The target is an acyltransferase from Pseudomonadota, or possibly one domain of it.

Target sequence: MPGSAPVINNVTLEDGAHLGPNTLLDDHAGITIGKDTRLGPNSIILTRTHPINATIPRRIRGQDIDLPVIVGRGCWIGAHVVILPGVRIGEGCVVGAGSVVTKSTEPNGLYVGNPAKRIKDLETDEPKPTA

Starting minibinder sequence: QSEKEIRKALKRFAKLYKKDKKVGKELAKKFLDSSKDMPKHLKKMLRNSIKKGQMEAIVNILAFYFEQNPKAFKKFKKILKEFEKKH

Here is the predicted structure of the unmutated complex.
Amino acid sequence: MPGSAPVINNVTLEDGAHLGPNTLLDDHAGITIGKDTRLGPNSIILTRTHPINATIPRRIRGQDIDLPVIVGRGCWIGAHVVILPGVRIGEGCVVGAGSVVTKSTEPNGLYVGNPAKRIKDLETDEPKPTA
Amino acid sequence: QSEKEIRKALKRFAKLYKKDKKVGKELAKKFLDSSKDMPKHLKKMLRNSIKKGQMEAIVNILAFYFEQNPKAFKKFKKILKEFEKKH
Repeated sequence: MPGSAPVINNVTLEDGAHLGPNTLLDDHAGITIGKDTRLGPNSIILTRTHPINATIPRRIRGQDIDLPVIVGRGCWIGAHVVILPGVRIGEGCVVGAGSVVTKSTEPNGLYVGNPAKRIKDLETDEPKPTA
Repeated sequence: QSEKEIRKALKRFAKLYKKDKKVGKELAKKFLDSSKDMPKHLKKMLRNSIKKGQMEAIVNILAFYFEQNPKAFKKFKKILKEFEKKH
């Protein structure tokens, strides 16, 4: 199958973004890692998928779908996380180690699991009103 | 520029886009063309997503940009309102 090798030539790391060791950024479409976001070791970002054929065989050659991935500012992405094509992780999210992010997230949440689910709201940047 | 306001506006955009893909692409392109200060990497991603007709990618790029750029979000809302009146 052509195109199986990772291509890392369309990745933007915004100021303060950090990639842990052994990350794989398979950038058939653009990948943006937002300001001050940390991507944990051994995590994978994919930007290419394919339609699931209604009959066998499920994978049909020549139907690449390239969808960009965006990780918002101030995120903490744990180790061994997989982020699927076309996902946007909203700002200020934490993604637990070993999670598979299959759908875009809303900001300021803790997401865990495969598929990753929001299990907790996190504080925002905005000042809290006084009591 | 709250996350809720951005989400609501982008749902309205998505509704227009689904109703008429040409209108949705035209709206996104008008916003792109008016966005002098948008970083080059976002412009490139947005332009490609418009060309390919990838509505969810367009929405994701805009959400990311608006979260950090309230002036851009205001401009988008104005353009969105104009397009909603016409269509």

All structures and binding outcomes described here are computed predictions, not measurements.

## Step 1: L42P/Q54S/F64M

After L42P/Q54S/F64M, the predicted affinity for the target is far lower, and the binder has no reliable placement. In the starting design, F64 on helix 4 lies against target E14, T32, G34, I70 and G72. The binder's loop residue Q54 hydrogen-bonds to the backbone of target D66 and rests on L67, while L42 on helix 3 only grazes target T32.

Proline may distort the helix, serine may be too short to reach D66, and methionine lacks a flat ring, but these effects cannot be separated here. The starting sequence remains the working design.

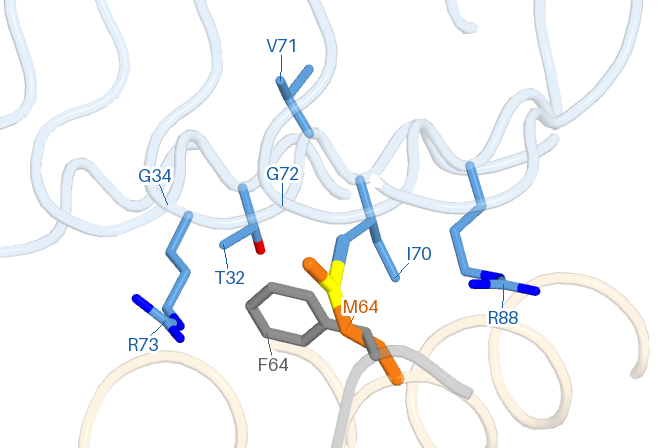
F64M near target T32, G34, I70 and G72, with the old side chain in gray, the new one in orange and target residues in blue. Each close-up shows one of several predicted models, with close polar atoms joined by dashes; only those that persist from model to model count as bonds in the text.

## Step 2: H41R

Computed against the working design, H41R is strongly negative for binding. H41, on helix 3, fits against target T12, E14 and T32 and hydrogen-bonds to E14. Arginine could in principle pair with that glutamate, yet no convincing complex emerges. The site probably suits a compact ring better than a long charged chain, and H41 stays.

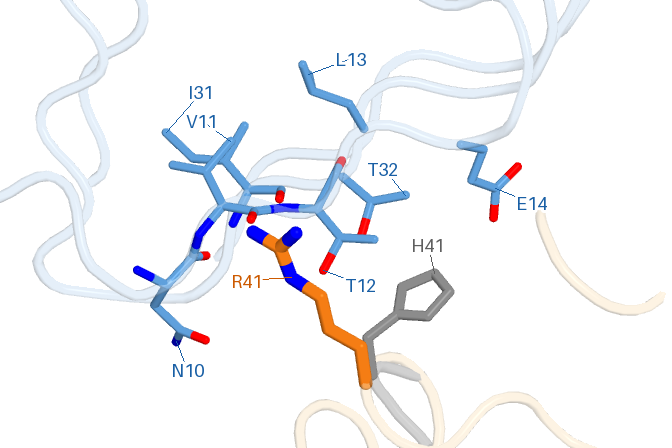
H41R overlaid on the earlier design's pose, beside target T12, E14 and T32.

## Step 3: L42D/K44Q/F64Y

In the modelled complex, L42D/K44Q/F64Y is an affinity-reducing change. Y64 keeps most of the phenylalanine's packing and adds a hydrogen bond to target E14. On helix 3, however, the faint contacts of L42 with target T32 and of K44 with target N10 disappear. Binder H41 trades its hydrogen bond to target E14 for one to T12, leaving T32 and touching N10, and binder Q68 parts from target R73.

The disturbance around H41 may explain the loss, although no single replacement can be blamed. None is carried forward.

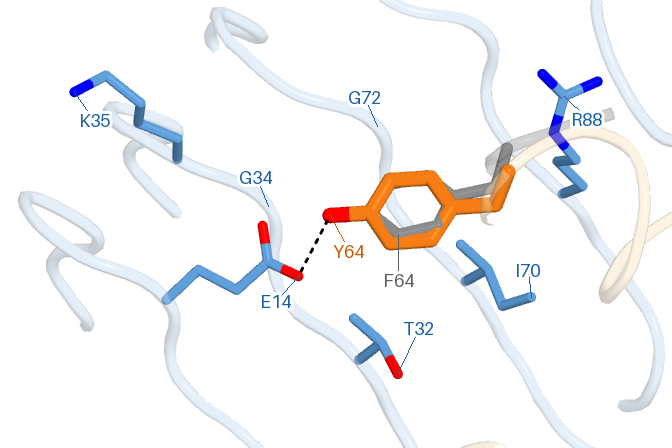
F64Y with target E14, T32, I70 and G72.

## Step 4: F64Q

For F64Q, predicted affinity goes sharply down, and the binder finds no well-defined position. Glutamine is flexible and polar, and probably cannot cover the surface around target T32, I70 and G72 as a ring does. Because this replacement is made alone, it shows that the modelled interface depends on position 64. The working design keeps F64.

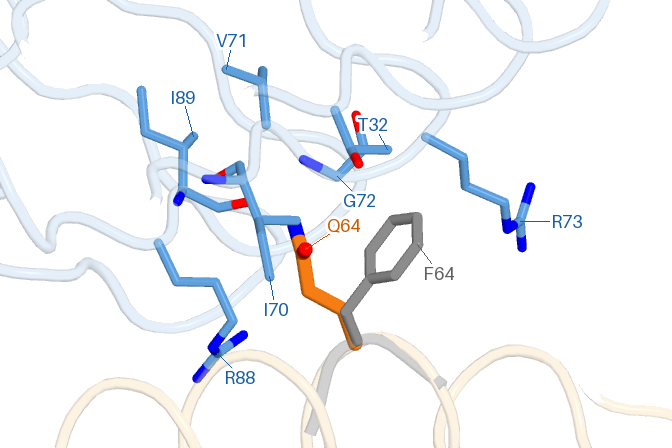
F64Q overlaid on the earlier design's pose, near target T32, I70 and G72.

## Step 5: F64H

The F64H form of the binder is predicted to grip the target more tightly. Its packing is narrower, retaining only target I70, but histidine forms a hydrogen bond to target E14. The contrast with glutamine suggests that a polar group helps here when a flat ring carries it. H64 enters the working design.

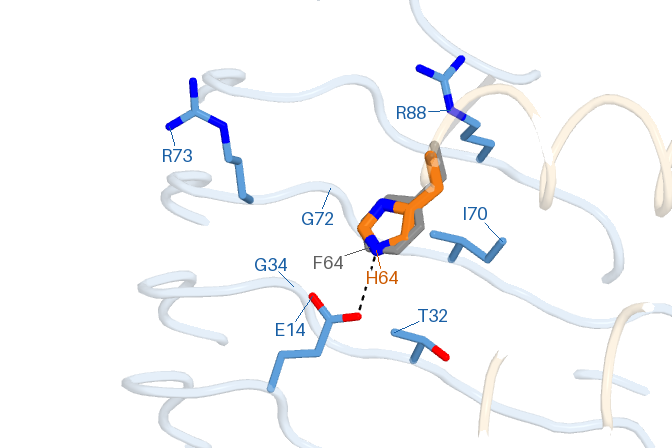
F64H among target E14, T32, I70 and G72.

## Step 6: A63I/H64Y/N69S

After A63I/H64Y/N69S, the computed affinity is higher. Y64 preserves the hydrogen bond to target E14 and spreads its ring over E14, T32, I70 and G72. Next to it on helix 4, I63 meets target R88 as alanine did, but offers more nonpolar surface. Loop position 69 makes no lasting contact as either asparagine or serine.

Target R88 also gains a hydrogen bond with binder N60 and loses its salt bridge with binder E67. Fuller packing is a plausible source of the gain, but this step cannot apportion the credit. All three replacements join the working design.

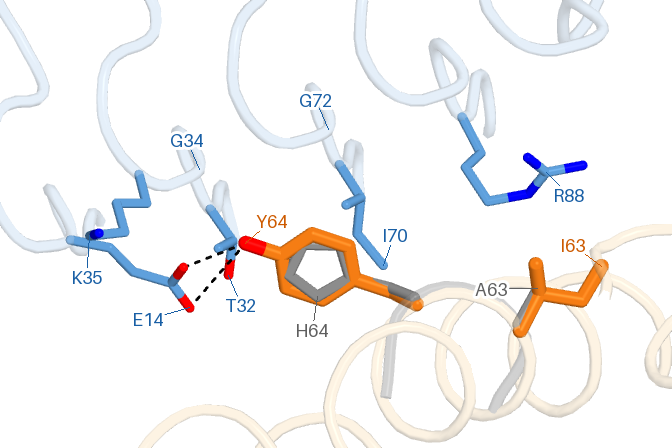
H64Y and A63I with target E14, T32, I70, G72 and R88.

## Step 7: M45L/K52Q/I63P

Compared with the working design, M45L/K52Q/I63P is computed to be very unfavorable for binding, with no dependable docked arrangement. On helix 3, M45 normally nestles against target G30, P68 and I70, and K52 brushes target D66. Branched leucine may fit less well than methionine, while proline at 63 removes the isoleucine resting on target R88 and could kink helix 4. The individual effects are unresolved, and the set is discarded.

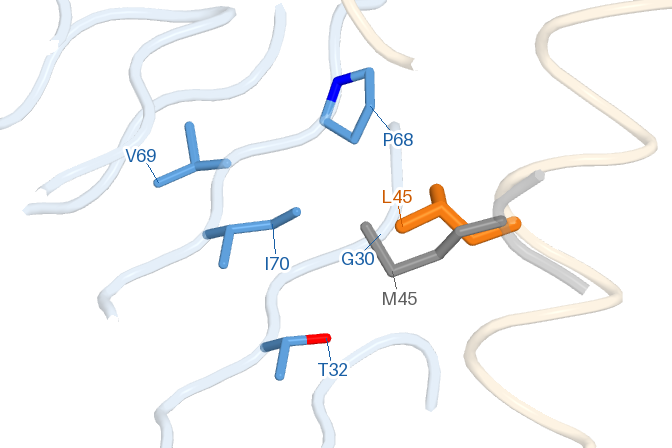
M45L overlaid on the earlier design's pose, near target G30, P68 and I70.

## Step 8: Y64H

In the predicted complex, Y64H is roughly affinity-neutral. Histidine still hydrogen-bonds to target E14 and touches E14 and I70. Contact with target T32 and G72 lapses, as does the hydrogen bond between binder N60 and target R88.

Either polar ring evidently serves, which suggests that the gain in step 6 owes something to A63I or N69S. Of those positions, only 63 touches the target. The working design retains Y64.

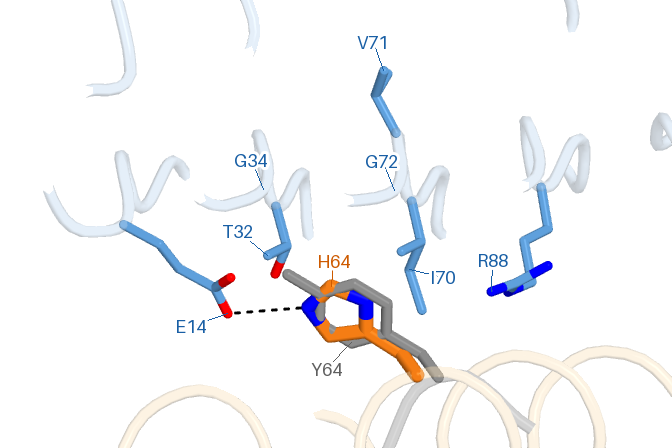
Y64H beside target E14, T32, I70 and G72.

## Step 9: E3D/Y64R/E67M

With E3D/Y64R/E67M, expected affinity falls steeply, and no trustworthy binding mode remains. In the working design, E3 on helix 1 touches target P107 near the like charge of E106, and E67 on helix 4 lies near target E91, also acidic.

Methionine at 67 should relieve the latter repulsion, whereas aspartate at 3 keeps the negative charge. Arginine at 64 removes the ring, a likely cause given step 4, though not an isolated one. The working design is unchanged.

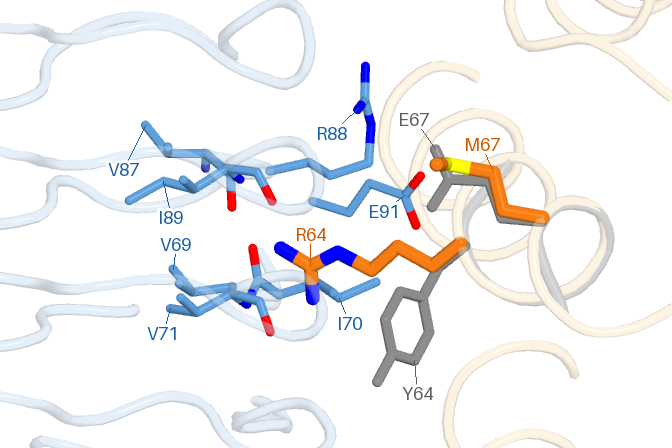
Y64R and E67M overlaid on the earlier design's pose, near target I70, R88 and E91.

## Step 10: Q68D

The Q68D form is predicted to hold the target about as tightly as before. Q68, at the end of helix 4, has no persistent partner in the working design, whereas aspartate contacts target R73 and forms a salt bridge with it. An exposed ion pair may only just repay the cost of displacing water from its charges. The replacement is not adopted.

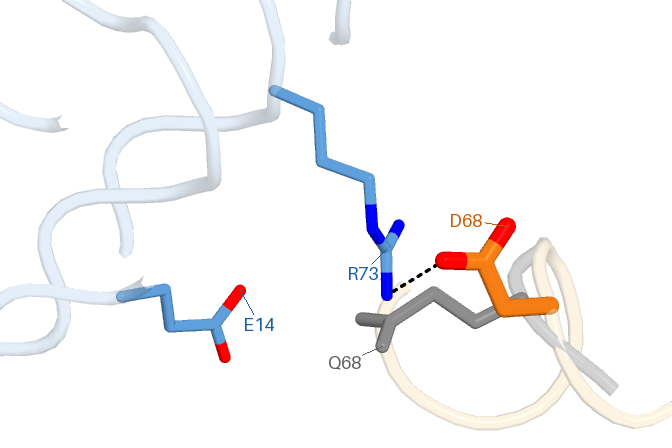
Q68D with target E14 and R73.

## Step 11: E3Y

After E3Y, the modelled affinity is higher. Glutamate at this helix 1 position touches target P107 but places a negative charge beside target E106. Tyrosine lies against both residues and hydrogen-bonds to E106. The benefit probably comes from exchanging a repulsion for a hydrogen bond and broader packing. Y3 becomes part of the working design.

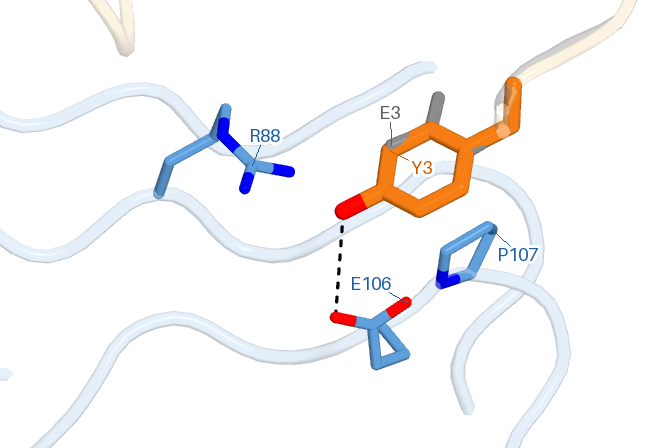
E3Y beside target E106 and P107.

## Step 12: D20S

Computed against the working design, D20S is essentially flat for binding. Neither side chain at this binder loop position engages the target. Elsewhere, a hydrogen bond that the working design now makes from K44 to target N10 is lost, apparently at little cost. D20 stays.

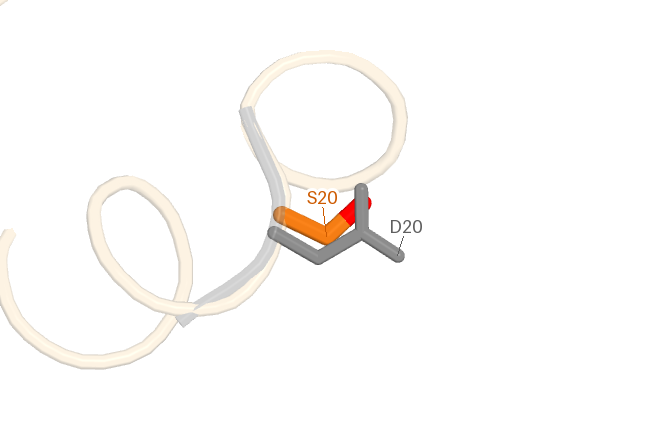
D20S, with no target residue close enough to draw.

## Step 13: K21P

In the modelled complex, K21P is close to affinity-neutral. Position 21 has no steady contact with the target before or after. It begins helix 2, and proline is generally easier to accommodate at the start of a helix than in the middle, which may explain the tolerance. The working design keeps lysine.

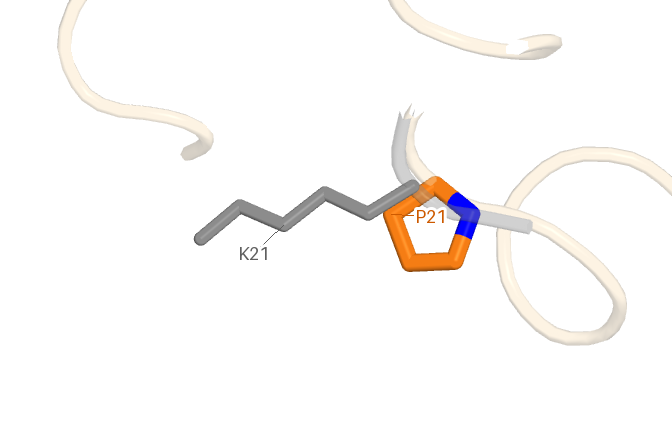
K21P, with no target residue nearby.

## Step 14: K30E

For K30E, predicted affinity stays about level. The replacement reverses a charge on helix 2, but neither lysine nor glutamate has a regular partner on the target, so the sign of this charge seems to matter little. K30 is retained.

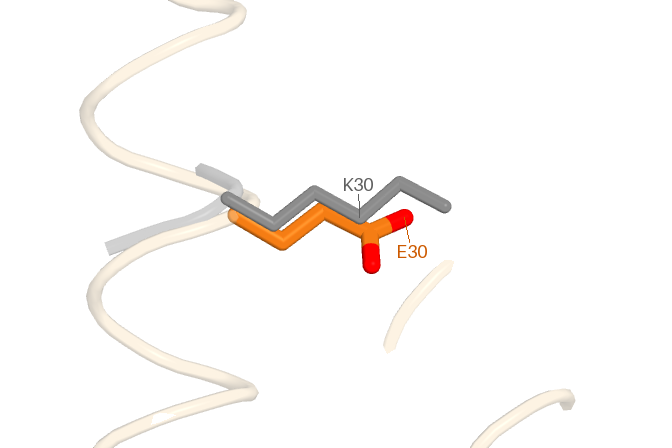
K30E, with no target residue within drawing range.

## Step 15: K36P

The K36P form is expected to bind about as firmly as the working design. Proline restricts the backbone of this binder loop, but neither residue makes sustained contact with the target, and any stiffening brings no evident benefit. The replacement is left out.

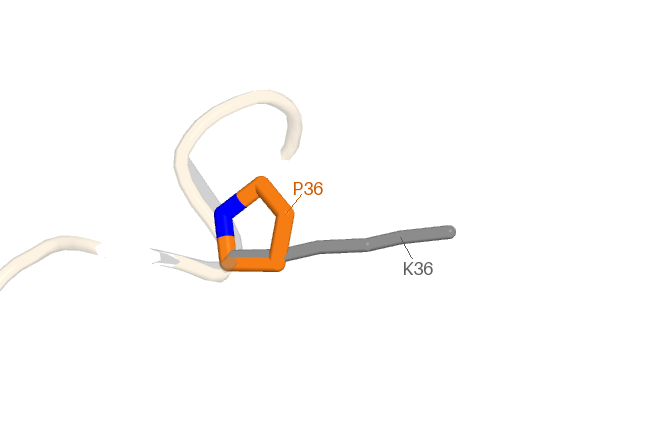
K36P, with no target residue in the vicinity.

## Step 16: L10G

After L10G, the predicted affinity is much the same. Position 10, on helix 1, does not engage the target in either form. Glycine often destabilizes helices, so an unchanged binding prediction should not be read as evidence of an equally stable fold. L10 remains.

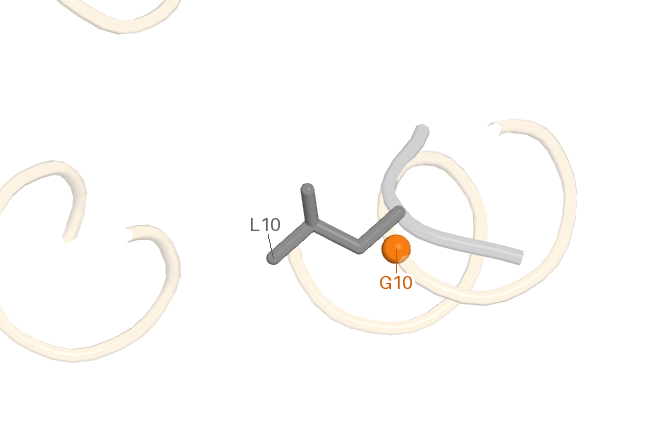
L10G, with no target residue near enough to show.

## Step 17: K52F

Relative to the working design, the computed effect of K52F on binding is negative. Lysine on helix 3 only skims target D66, and phenylalanine finds no stable contact. A longer-range attraction to the aspartate may be lost, but the contacts alone do not explain the decline. K52 is kept.

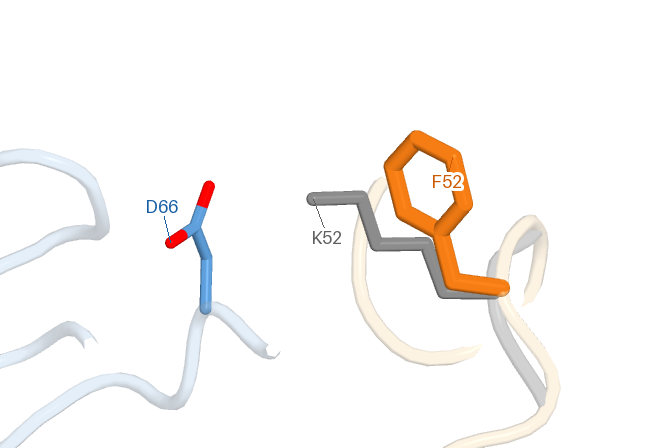
K52F near target D66.

## Step 18: N60F

In the predictions, N60F is a strongly affinity-reducing change that leaves the binder without a credible placement. N60, on helix 4, hydrogen-bonds to the backbone of target G86 and to R88, against which it also rests. Phenylalanine can make neither bond and is probably too bulky for the space. Since the R88 bond lapses harmlessly in step 8, the backbone bond or the close fit is likely to matter more. N60 stays.

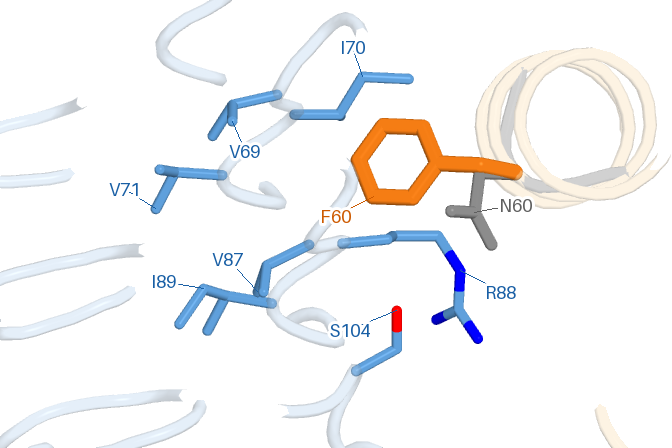
N60F overlaid on the earlier design's pose, near target I70, V87 and R88.

## Step 19: K44R

With K44R, predicted affinity is nearly flat. Arginine preserves the positive charge on helix 3 but gives up lysine's hydrogen bond to target N10 and settles on no other partner. As in step 12, that bond appears dispensable. The working design keeps K44.

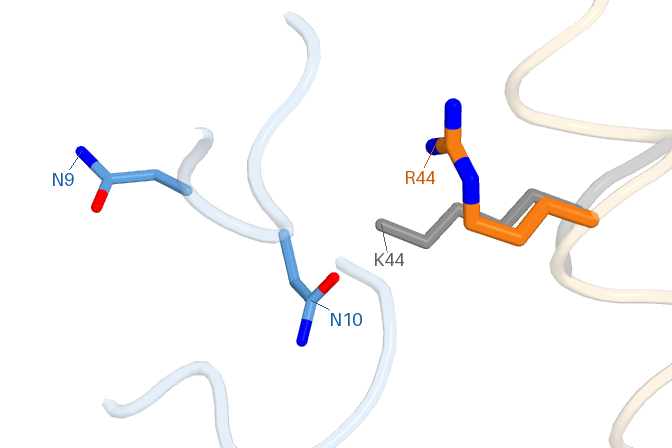
K44R beside target N9 and N10.

## The resulting design

The best design carries E3Y/A63I/F64Y/N69S relative to the start. It is predicted to bind far better than the starting design, and its interface is modelled with confidence.

Final sequence: QSYKEIRKALKRFAKLYKKDKKVGKELAKKFLDSSKDMPKHLKKMLRNSIKKGQMEAIVNILIYYFEQSPKAFKKFKKILKEFEKKH

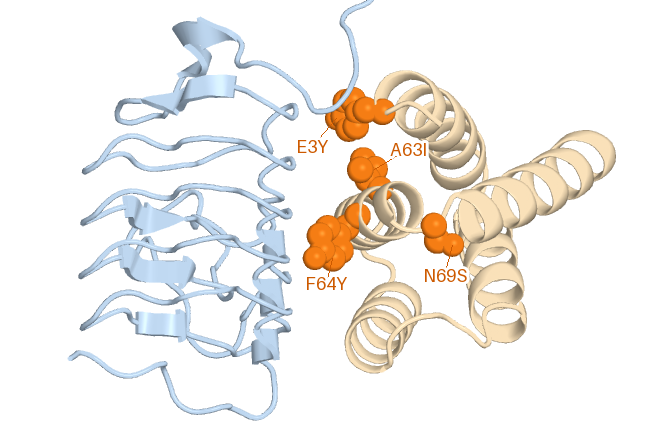
The whole final complex, with the target in pale blue, the binder in pale orange and side chains that differ from the start as orange spheres.

## What this target wants from a binder

The predictions favor an aromatic ring at binder position 64 that covers target I70 and hydrogen-bonds to target E14, with tyrosine and histidine serving about equally. They also favor histidine at 41, against target T12, E14 and T32, and a small polar asparagine at 60, reaching the backbone of target G86. At position 3, tyrosine suits target E106 and P107 better than glutamate does.

Around these positions, binder M45, A57 and I61 supply nonpolar packing over target P68 and I70. Binder R7 pairs with target E106, and binder Q54 bonds to the backbone of target D66, although none of these residues is tested alone. Isoleucine at 63, against target R88, belongs to a favorable combination.

The predictions argue against replacing the ring at 64 with a flexible chain, and against arginine at 41 or phenylalanine at 52 or 60. Proline within the contacting helices is also suspect, though it appears only alongside other replacements. Little predicted affinity comes from an added salt bridge to target R73, from the hydrogen bond to target N10, or from the single replacements away from the interface.